Designing a minibinder against a ribonuclease regulator B domain protein

The target is the Regulator of ribonuclease activity B domain-containing protein from Alphaproteobacteria, possibly shown here as a single domain.

Target sequence: MFGLFKKKSASPKNDGVRKALAAHGDDGTLVRHVIHFAYPLDDRDPGDKDAARAIVNDEIEVTYTETDDSPGIVFEHYREVASGGFDDLTNRLEDRLATIGWDYDGWECAVATGVQE

Starting binder sequence: MKKKEIYKIERSFSFRGKRKYTKGYLVLESDDDKPSAYIILIDENGKEFLAAPGKRSIKKALELAKELQ

Backbone model:
């Protein structure tokens, strides 16, 4: 069996973004600014931001962006986005935030190119 | 069969944080019923950002793309 032109992805969502980064000359391996977003599943119940932050803090060291009147949290750090460890992080954030009624709404990053002189 | 849809936002807008963008592209792809999405965002200085959106962010990007310009 010749078979493997592709393995199943740990994060198909993150693979899609990495393809787009590659089209911009960015293979995701450089450290760059990364921002994550999470919201309570029900906006009518603003949720427990302290509980959501406790989950995030248990997984990673981040800075929280002040969010005016938003029910959600925005948290940021610097890292690469190409590794299996990044996919494990985003998968665990999604799974753990769901246990308290929160939705992990993805991430964003600056395009970073590795052109050296 | 591969499908690709692109929705454009060509005006100043905010999205999921406090950063202001002047151009955005929501790209929706479907490959054998496996949907994926990403968003290209460009700020007022021309700096590019890529986003992995969840369902809430996809809905917001579609709404922004449909607003009168």
């Amino acid at each position: 069996m010749f078979g493997l032109f592709k393995k199943k992805s740990a994060s198909p969502k993150n693979d899609g973004v990495r393809k787009a980064l590659a089209a911009h000359g960015d293979d995701g391996t450089l450290v760059r600014h990364v921002i994550h977003f999470a919201y309570p599943l029900d906006d009518r119940d603003p949720g427990d931001k302290d509980a959501a932050r406790a989950i995030v803090n248990d997984e990673i060291e981040v800075t929280y962006t002040e969010t005016d009147d938003s029910p959600g949290i925005v948290f940021e750090h610097y890292r690469e986005v190409a590794s299996g460890g990044f996919d494990d992080l985003t998968n665990r954030l999604e799974d753990r935030l769901a246990t308290i009624g929160w939705d992990y709404d993805g991430w964003e990053c600056a395009v970073a190119t590795g052109v050296q002189e | 069969m591969k499908k690709k849809e692109i929705y454009k936002i060509e005006r100043s807008f905010s999205f999921r944080g406090k950063r202001k963008y002047t151009k955005g592209y929501l790209v929706l792809e479907s490959d054998d019923d496996k949907p994926s999405a990403y968003i290209i965002l460009i700020d007022e200085n021309g700096k590019e950002f890529l986003a992995a959106p969840g369902k809430r962010s996809i809905k917001k990007a579609l709404e922004l793309a449909k607003e009168l310009q």

Every structure and every binding outcome described here was calculated by a computer, and none was measured in a laboratory.

The first design carried R19A/I40V/K47S/A51L and was predicted to bind worse than its parent, the best design so far, which therefore stayed in place. In the binder, loop residue R19 and strand residues I40 and K47 had made only slight contacts with the target, and these disappeared. L51, on strand 4, still packed against the target's E108, but R16 and Y21 lost polar contacts with that same residue. A nonpolar leucine probably offers little to an acidic glutamate, though any of the four substitutions could have contributed.

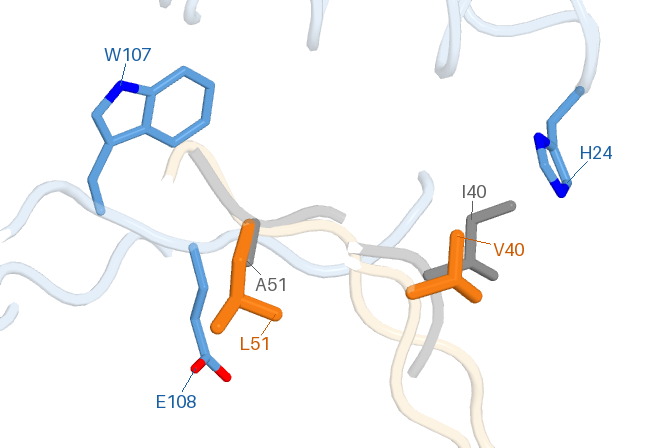
Binder substitutions A51L and I40V near target residues H24, W107 and E108, with the old side chains in gray, the new ones in orange and the target in blue. The close-ups each come from a single predicted structure, whose polar contacts are dashed; the discussion ignores those that don't recur across predictions.

If T22E/L50I were tested, it should come out level with the parent, so the parent was kept. Position 22, on strand 2, did not touch the target before or after. On strand 4, L50 had packed on the target's A20 and L21; I50 packed on L21 and V111 instead and kept its backbone pairing with C109. Leucine and isoleucine are similar in size and greasiness, which may be why the exchange cost nothing.

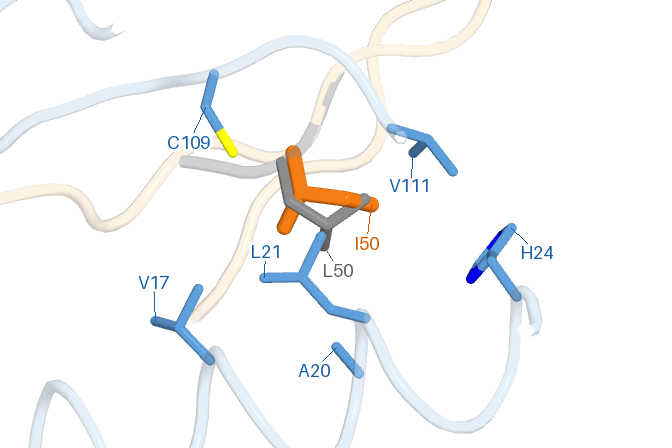
Binder substitution L50I beside target residues A20, L21, C109 and V111.

For E48R/F49V/G54L/R56Q, the affinity prediction was a large decline from the parent, which was retained. In the parent, E48 and F49 lined the target's C109 to V111, G54 paired with the backbone of D105, and R56 packed on Y39 and formed a salt bridge with D43. The model gave no trustworthy placement for the new binder, so its contacts cannot be read. Four contact positions changed at once, and the blame cannot be divided among them.

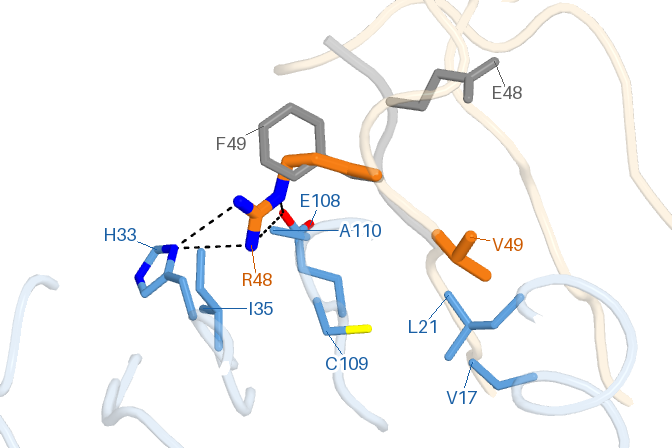
Binder substitutions E48R and F49V near target residues V17, L21, C109 and A110.

What L50I/A61F did to predicted binding, relative to the parent, was improve it, and this design became the new parent. I50 again packed on the target's L21 and V111 and kept its pairing with C109. F61, on the binder's helix, touched nothing on the target, and G54 lost one backbone hydrogen bond to D105. The contacts do not explain the gain. L50I had looked neutral alongside T22E, so F61 may have helped from within the binder, but no design tested it alone.

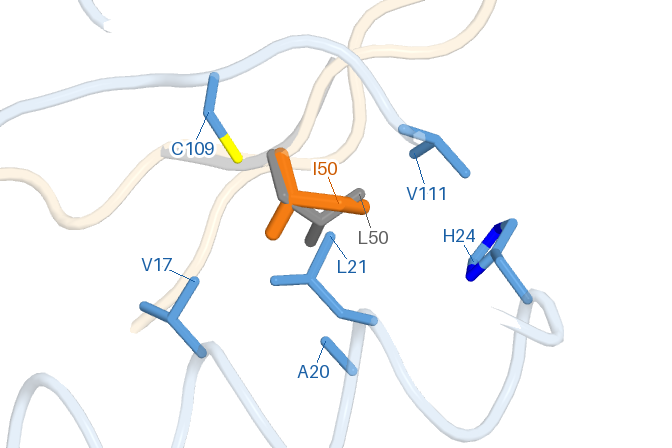
Binder substitution L50I, made together with A61F, beside target residues A20, L21, C109 and V111.

Versus the parent, F15L/T22N/Y38H/E48D was predicted to bind better, and all four substitutions were carried forward. Positions 15 and 22 did not contact the target. H38, on strand 3, packed on the target's A20 as Y38 had, and D48 kept both the packing and the backbone pairing with V111. Elsewhere, K18 gained packing on T67. With the direct contacts so little changed, they do not show which substitution mattered.

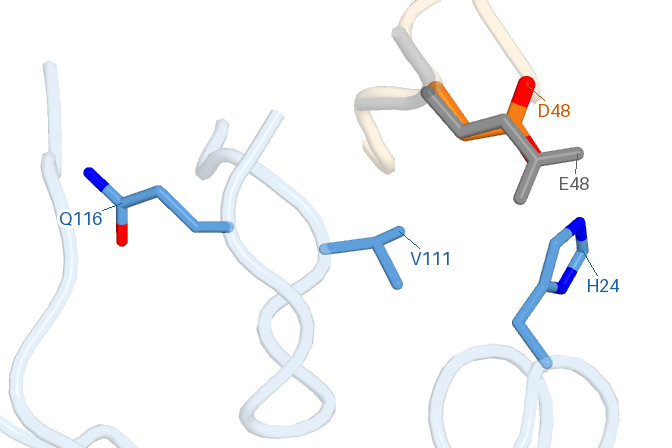
Binder substitution E48D near target residues H24, V111 and Q116.

The binder with R16L/K18E/A51L/A52F was expected to bind the target far less avidly than the parent, which remained the reference. R16, in a loop, had packed on the target's F37, hydrogen-bonded to the backbone of D105 and W107, and formed salt bridges with D105 and E108. L16 moved to Y39, P71 and V74. E18 paired with the backbone of T65, and F52 packed more widely around W107. Leucine has no charge to offer D105 and E108, a likely part of the loss, though three other changes came with it.

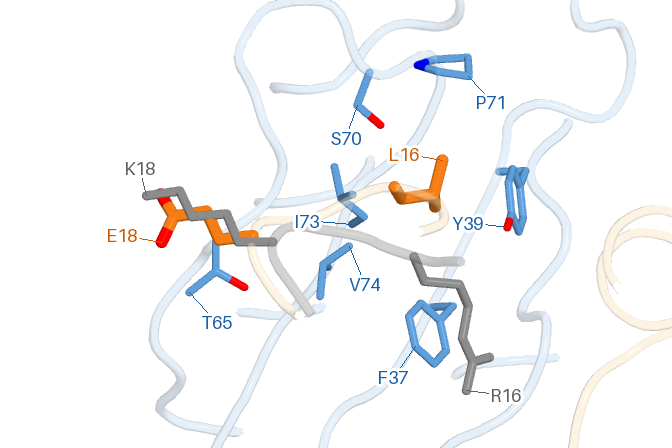
Binder substitutions R16L and K18E near target residues F37, Y39, T65, P71 and V74, with the old binder laid onto the new pose.

With R16Y/R19V/H38W/I50M, binding was predicted to deteriorate sharply versus the parent, so none of these substitutions was kept. Y16 still packed on the target's F37 but lost every polar contact R16 had made, and V19 lost R19's packing on F37 and its salt bridge with E108. W38 stayed on A20, while M50 reached A20, L21 and H24. The greasy contacts largely survived, so the missing positive charges are the likelier problem.

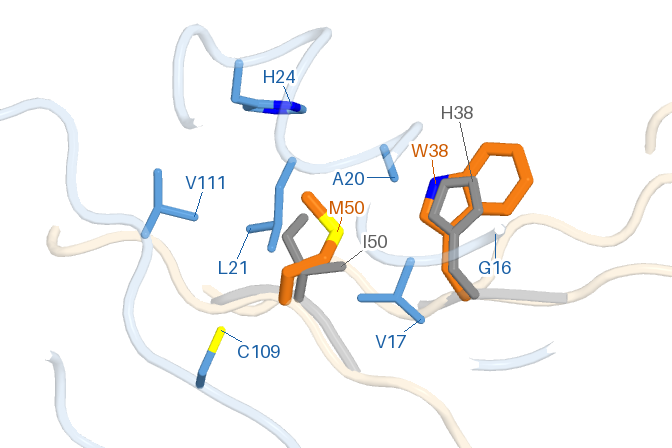
Binder substitutions I50M and H38W near target residues A20, L21, H24, C109 and V111.

If K18H/F49P/A52E/S57K were tested, it should come out far behind the parent, which was kept. In the parent, K18 packed on the target's T67, F49 on C109 and A110, and A52 on V17 and W107, while S57, at the start of the helix, hydrogen-bonded to D105. The new binder had no dependable modelled position. Proline commonly disrupts strands, so F49P may have hurt, but the other three substitutions cannot be cleared.

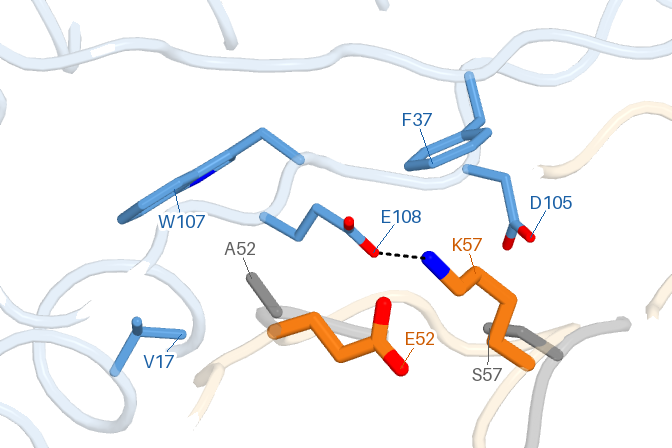
Binder substitutions A52E and S57K near target residues V17, D105, W107 and E108.

For D48H/R56W, the affinity prediction was no real departure from the parent, and the parent stayed. H48 kept its contacts with the target's V111 and added packing on H24. On the helix, W56 kept R56's packing on Y39 and its backbone hydrogen bond to D105 but lost the salt bridge with D43. Aromatic packing on Y39 may have made up for that lost charge pair.

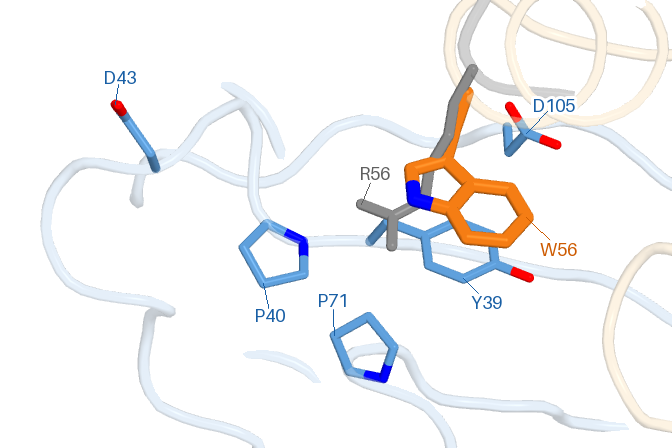
Binder substitution R56W near target residues Y39, P40, D43 and D105.

What G54D/R56M did to predicted binding, relative to the parent, was reduce it greatly, so the parent was unchanged. G54 had paired with the backbone of the target's D105. D54 packed on D105 and made a salt bridge with K13, but its negative charge also sat close to D103 and D105. M56 lost all steady contact with the target. Repulsion between like charges probably contributed, alongside the loss of R56.

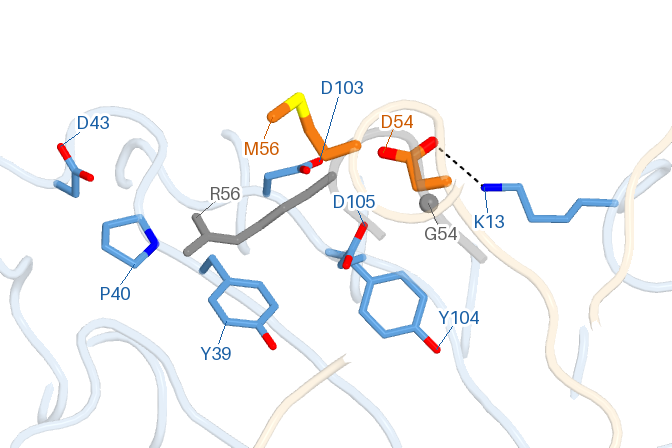
Binder substitutions G54D and R56M near target residues K13, Y39, D43, D103 and D105.

Versus the parent, I50P/R56K was predicted to bind worse, and it was set aside. P50 still packed on the target's A20, L21 and V111 and was still modelled as paired with C109. K56 stayed on Y39 but exchanged the salt bridge with D43 for a hydrogen bond to the backbone of P40. These contacts do not account for the decline; proline's rigid ring may simply suit a strand poorly.

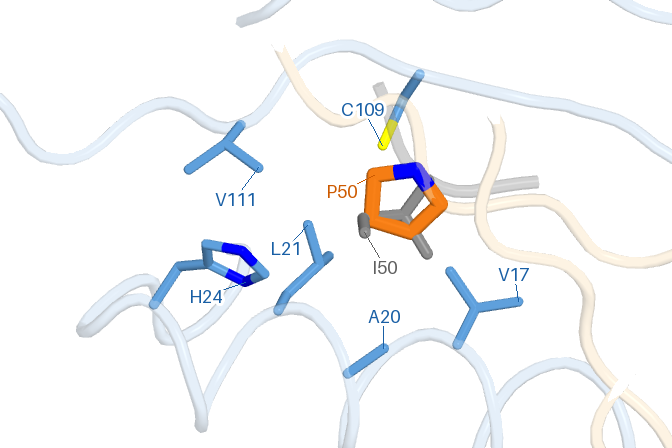
Binder substitution I50P near target residues A20, L21, H24, C109 and V111.

The binder with R16K/H38N/D48K/A51R was expected to bind the target far less avidly than the parent, which was kept. K16 packed on the target's F37 but made none of R16's salt bridges or hydrogen bonds. N38 had only slight contact with the helix around A20, K48 kept its contacts with V111, and R51 gained a salt bridge with E108. That new charge pair did not rescue the design. Lysine's positive charge alone was apparently no substitute for R16, although the other changes cloud the comparison.

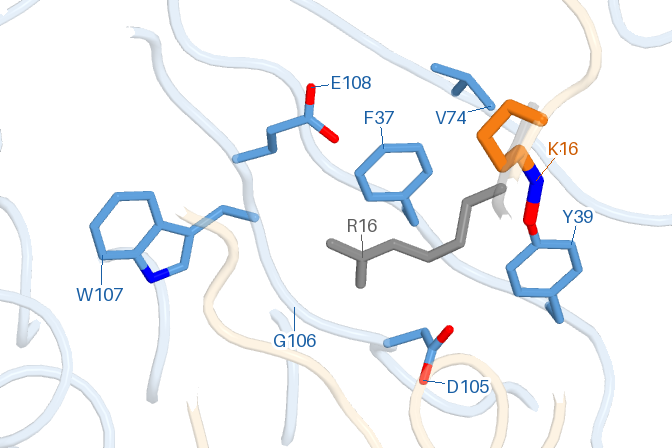
Binder substitution R16K near target residues F37, D105, W107 and E108.

With R16F/A51Y/A52M/S57R, binding was predicted to deteriorate severely versus the parent, and the parent held its place. The substitutions removed R16's charge, placed larger side chains at 51 and 52 opposite the target's E108 and W107, and replaced S57, which had hydrogen-bonded to D105. No reliable pose emerged, so the new contacts are unknown. Crowding on strand 4 is one possible cause, and the loss of R16 is another.

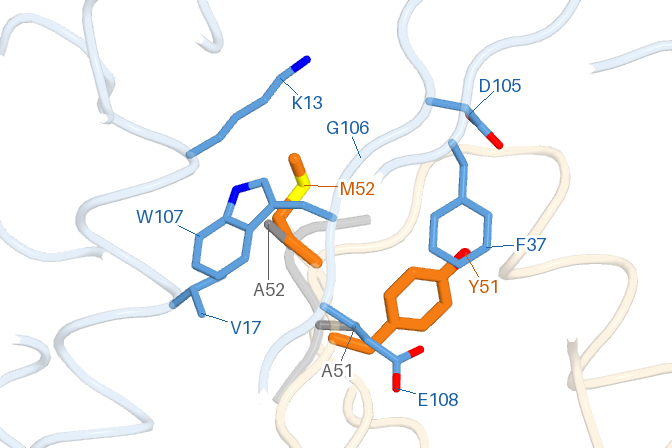
Binder substitutions A52M and A51Y near target residues V17, D105, W107 and E108.

If R11K/S14I/K23E/A51S were tested, it should come out ahead of the parent, and so it became the new parent. Positions 11, 14 and 23 made no steady contact with the target before or after. S51 kept A51's packing on the target's E108 and added a hydrogen bond to it. A small polar side chain suits that acidic neighbor, a plausible source of the gain, though the three substitutions away from the interface may also have helped.

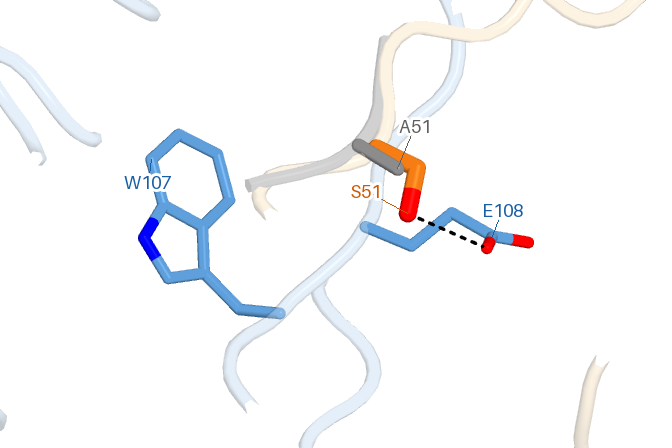
Binder substitution A51S near target residues W107 and E108.

For R16W/K55Y, the affinity prediction was a large decline from the parent, which was retained. W16 packed on the target's F37 and Y39 but lost the hydrogen bond to the backbone of D105 and the salt bridges with D105 and E108. Y55, on the helix, gained a backbone hydrogen bond to D105, where K55 had made only slight contact. Extra aromatic packing evidently did not replace the arginine's charge, although Y55 was not tested separately.

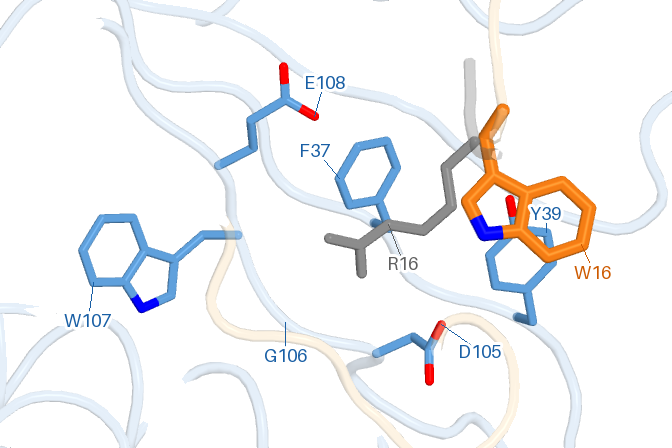
Binder substitution R16W near target residues F37, Y39, D105, W107 and E108.

What H38Y/D48E did to predicted binding, relative to the parent, was reduce it, so H38 and D48 stayed. Both substitutions restored residues from the starting binder. Y38 kept packing on the target's A20 but lost V17, and E48 kept V111 but lost H24. The acid's charge was unchanged, so the lost packing is a more likely reason than electrostatics. The two positions changed together and cannot be separated.

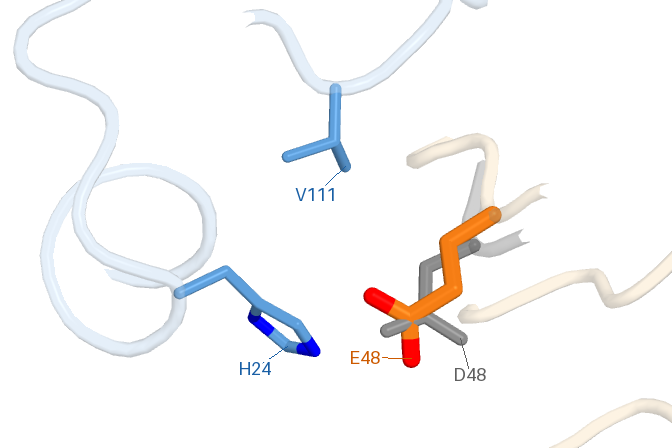
Binder substitution D48E near target residues H24 and V111.

Versus the parent, K18P/F49M was predicted to bind worse, and neither substitution was kept. K18 had hydrogen-bonded to the backbone of the target's E66 and packed on T67; P18 packed on T65 instead. M49 kept F49's packing on C109 and A110 and added E108, and R19 gained a salt bridge with E108. Proline cannot replace the hydrogen bond from lysine's side chain, which may explain the decline, but the loss of F49's aromatic ring could matter too.

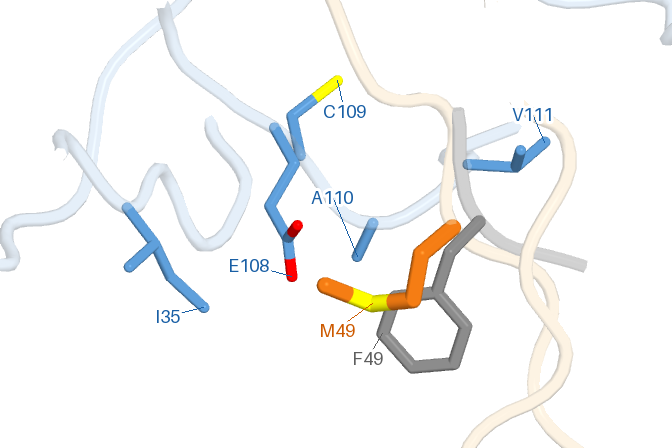
Binder substitution F49M near target residues E108, C109, A110 and V111.

The binder with E23A/P35Y/H38Y/D48E was expected to bind the target less avidly than the parent, which stayed as it was. Positions 23 and 35 did not touch the target in either version. Y38 again lost V17 and E48 again lost H24, the same contact changes seen when H38Y/D48E was made alone. That agreement suggests that the shared pair accounts for much of the decline.

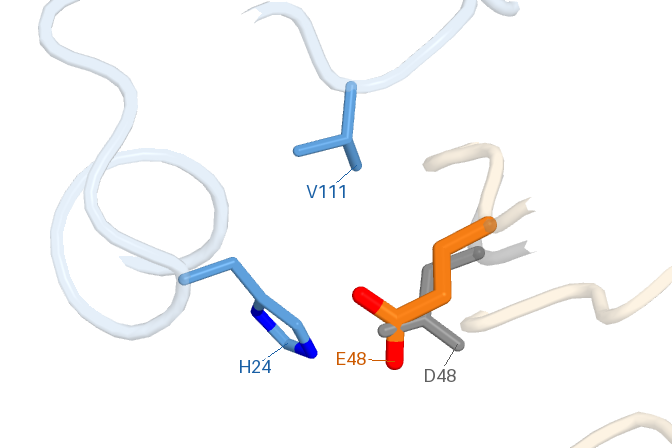
Binder substitution D48E, made here together with E23A, P35Y and H38Y, near target residues H24 and V111.

With I50W/S51H, binding was predicted to deteriorate greatly versus the parent, which remained in place. W50 packed on the target's A20, L21, H24 and V111, more residues than I50 had touched, and H51 kept the hydrogen bond to E108. Yet R16 lost its salt bridge with E108, and I40 and D48 lost their packing on H24. The bulky tryptophan may have pushed its neighbors out of place, although H51 changed at the same time.

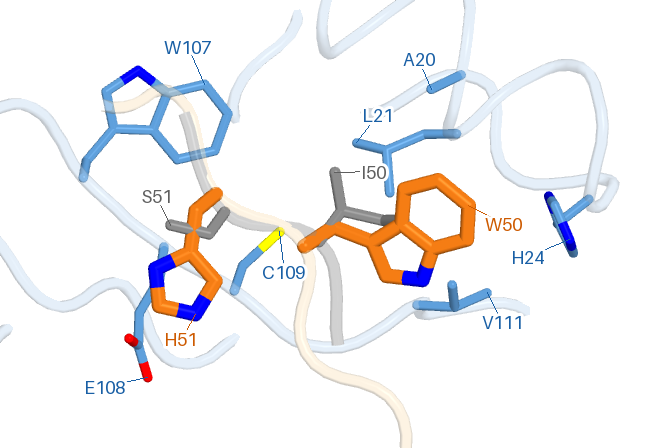
Binder substitutions I50W and S51H near target residues A20, L21, H24, E108 and V111.

The best design overall was therefore the one that introduced R11K/S14I/K23E/A51S on top of the earlier gains. It was predicted to bind far better than the starting binder, and its modelled interface was confident.

Final binder sequence: MKKKEIYKIEKSFILRGKRKYNEGYLVLESDDDKPSAHIILIDENGKDFISAPGKRSIKKFLELAKELQ

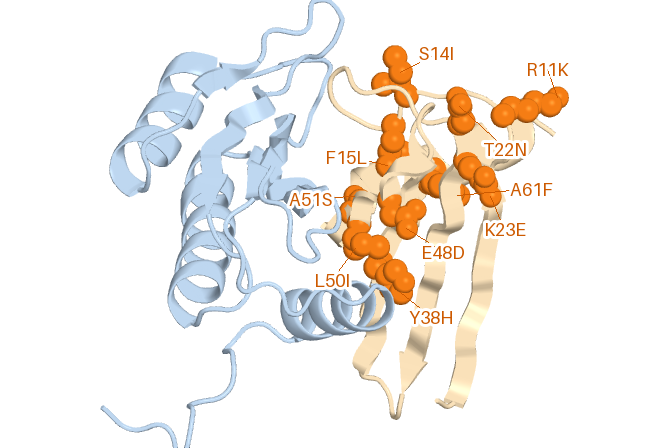
The whole final complex, with the target in pale blue, the binder in pale orange and the side chains that differ from the start as orange spheres.

Taken together, the predictions favor a binder that meets this target's acidic and greasy surfaces with different side chains. At loop position 16, they favor arginine, which packs on the target's F37 and pairs with D105 and E108. Leucine, tyrosine, lysine, phenylalanine and tryptophan all appeared in designs predicted to be far worse, always with other changes.

Strand 4 carries much of the rest. Position 50 favors a medium-sized greasy residue against A20 and L21: isoleucine served well, while methionine, proline and tryptophan came only in losing designs. Position 51 favors small, polar serine beside E108 over leucine, tyrosine, arginine or histidine. F49 against C109 and A110, and A52 against V17 and W107, are best left alone, since every design that changed either was predicted to lose. At 48, aspartate beside H24 and V111 looks preferable to glutamate, histidine looked tolerable, and lysine and arginine appeared only in large declines.

Near D105, the predictions favor keeping G54 and S57 and avoiding added negative charge. Position 56 should cover Y39; arginine did this well, and tryptophan seemed acceptable. Histidine at 38 and lysine at 18 are also the safer choices. Most of these lessons rest on substitutions made in groups, so testing them singly would be the natural next step.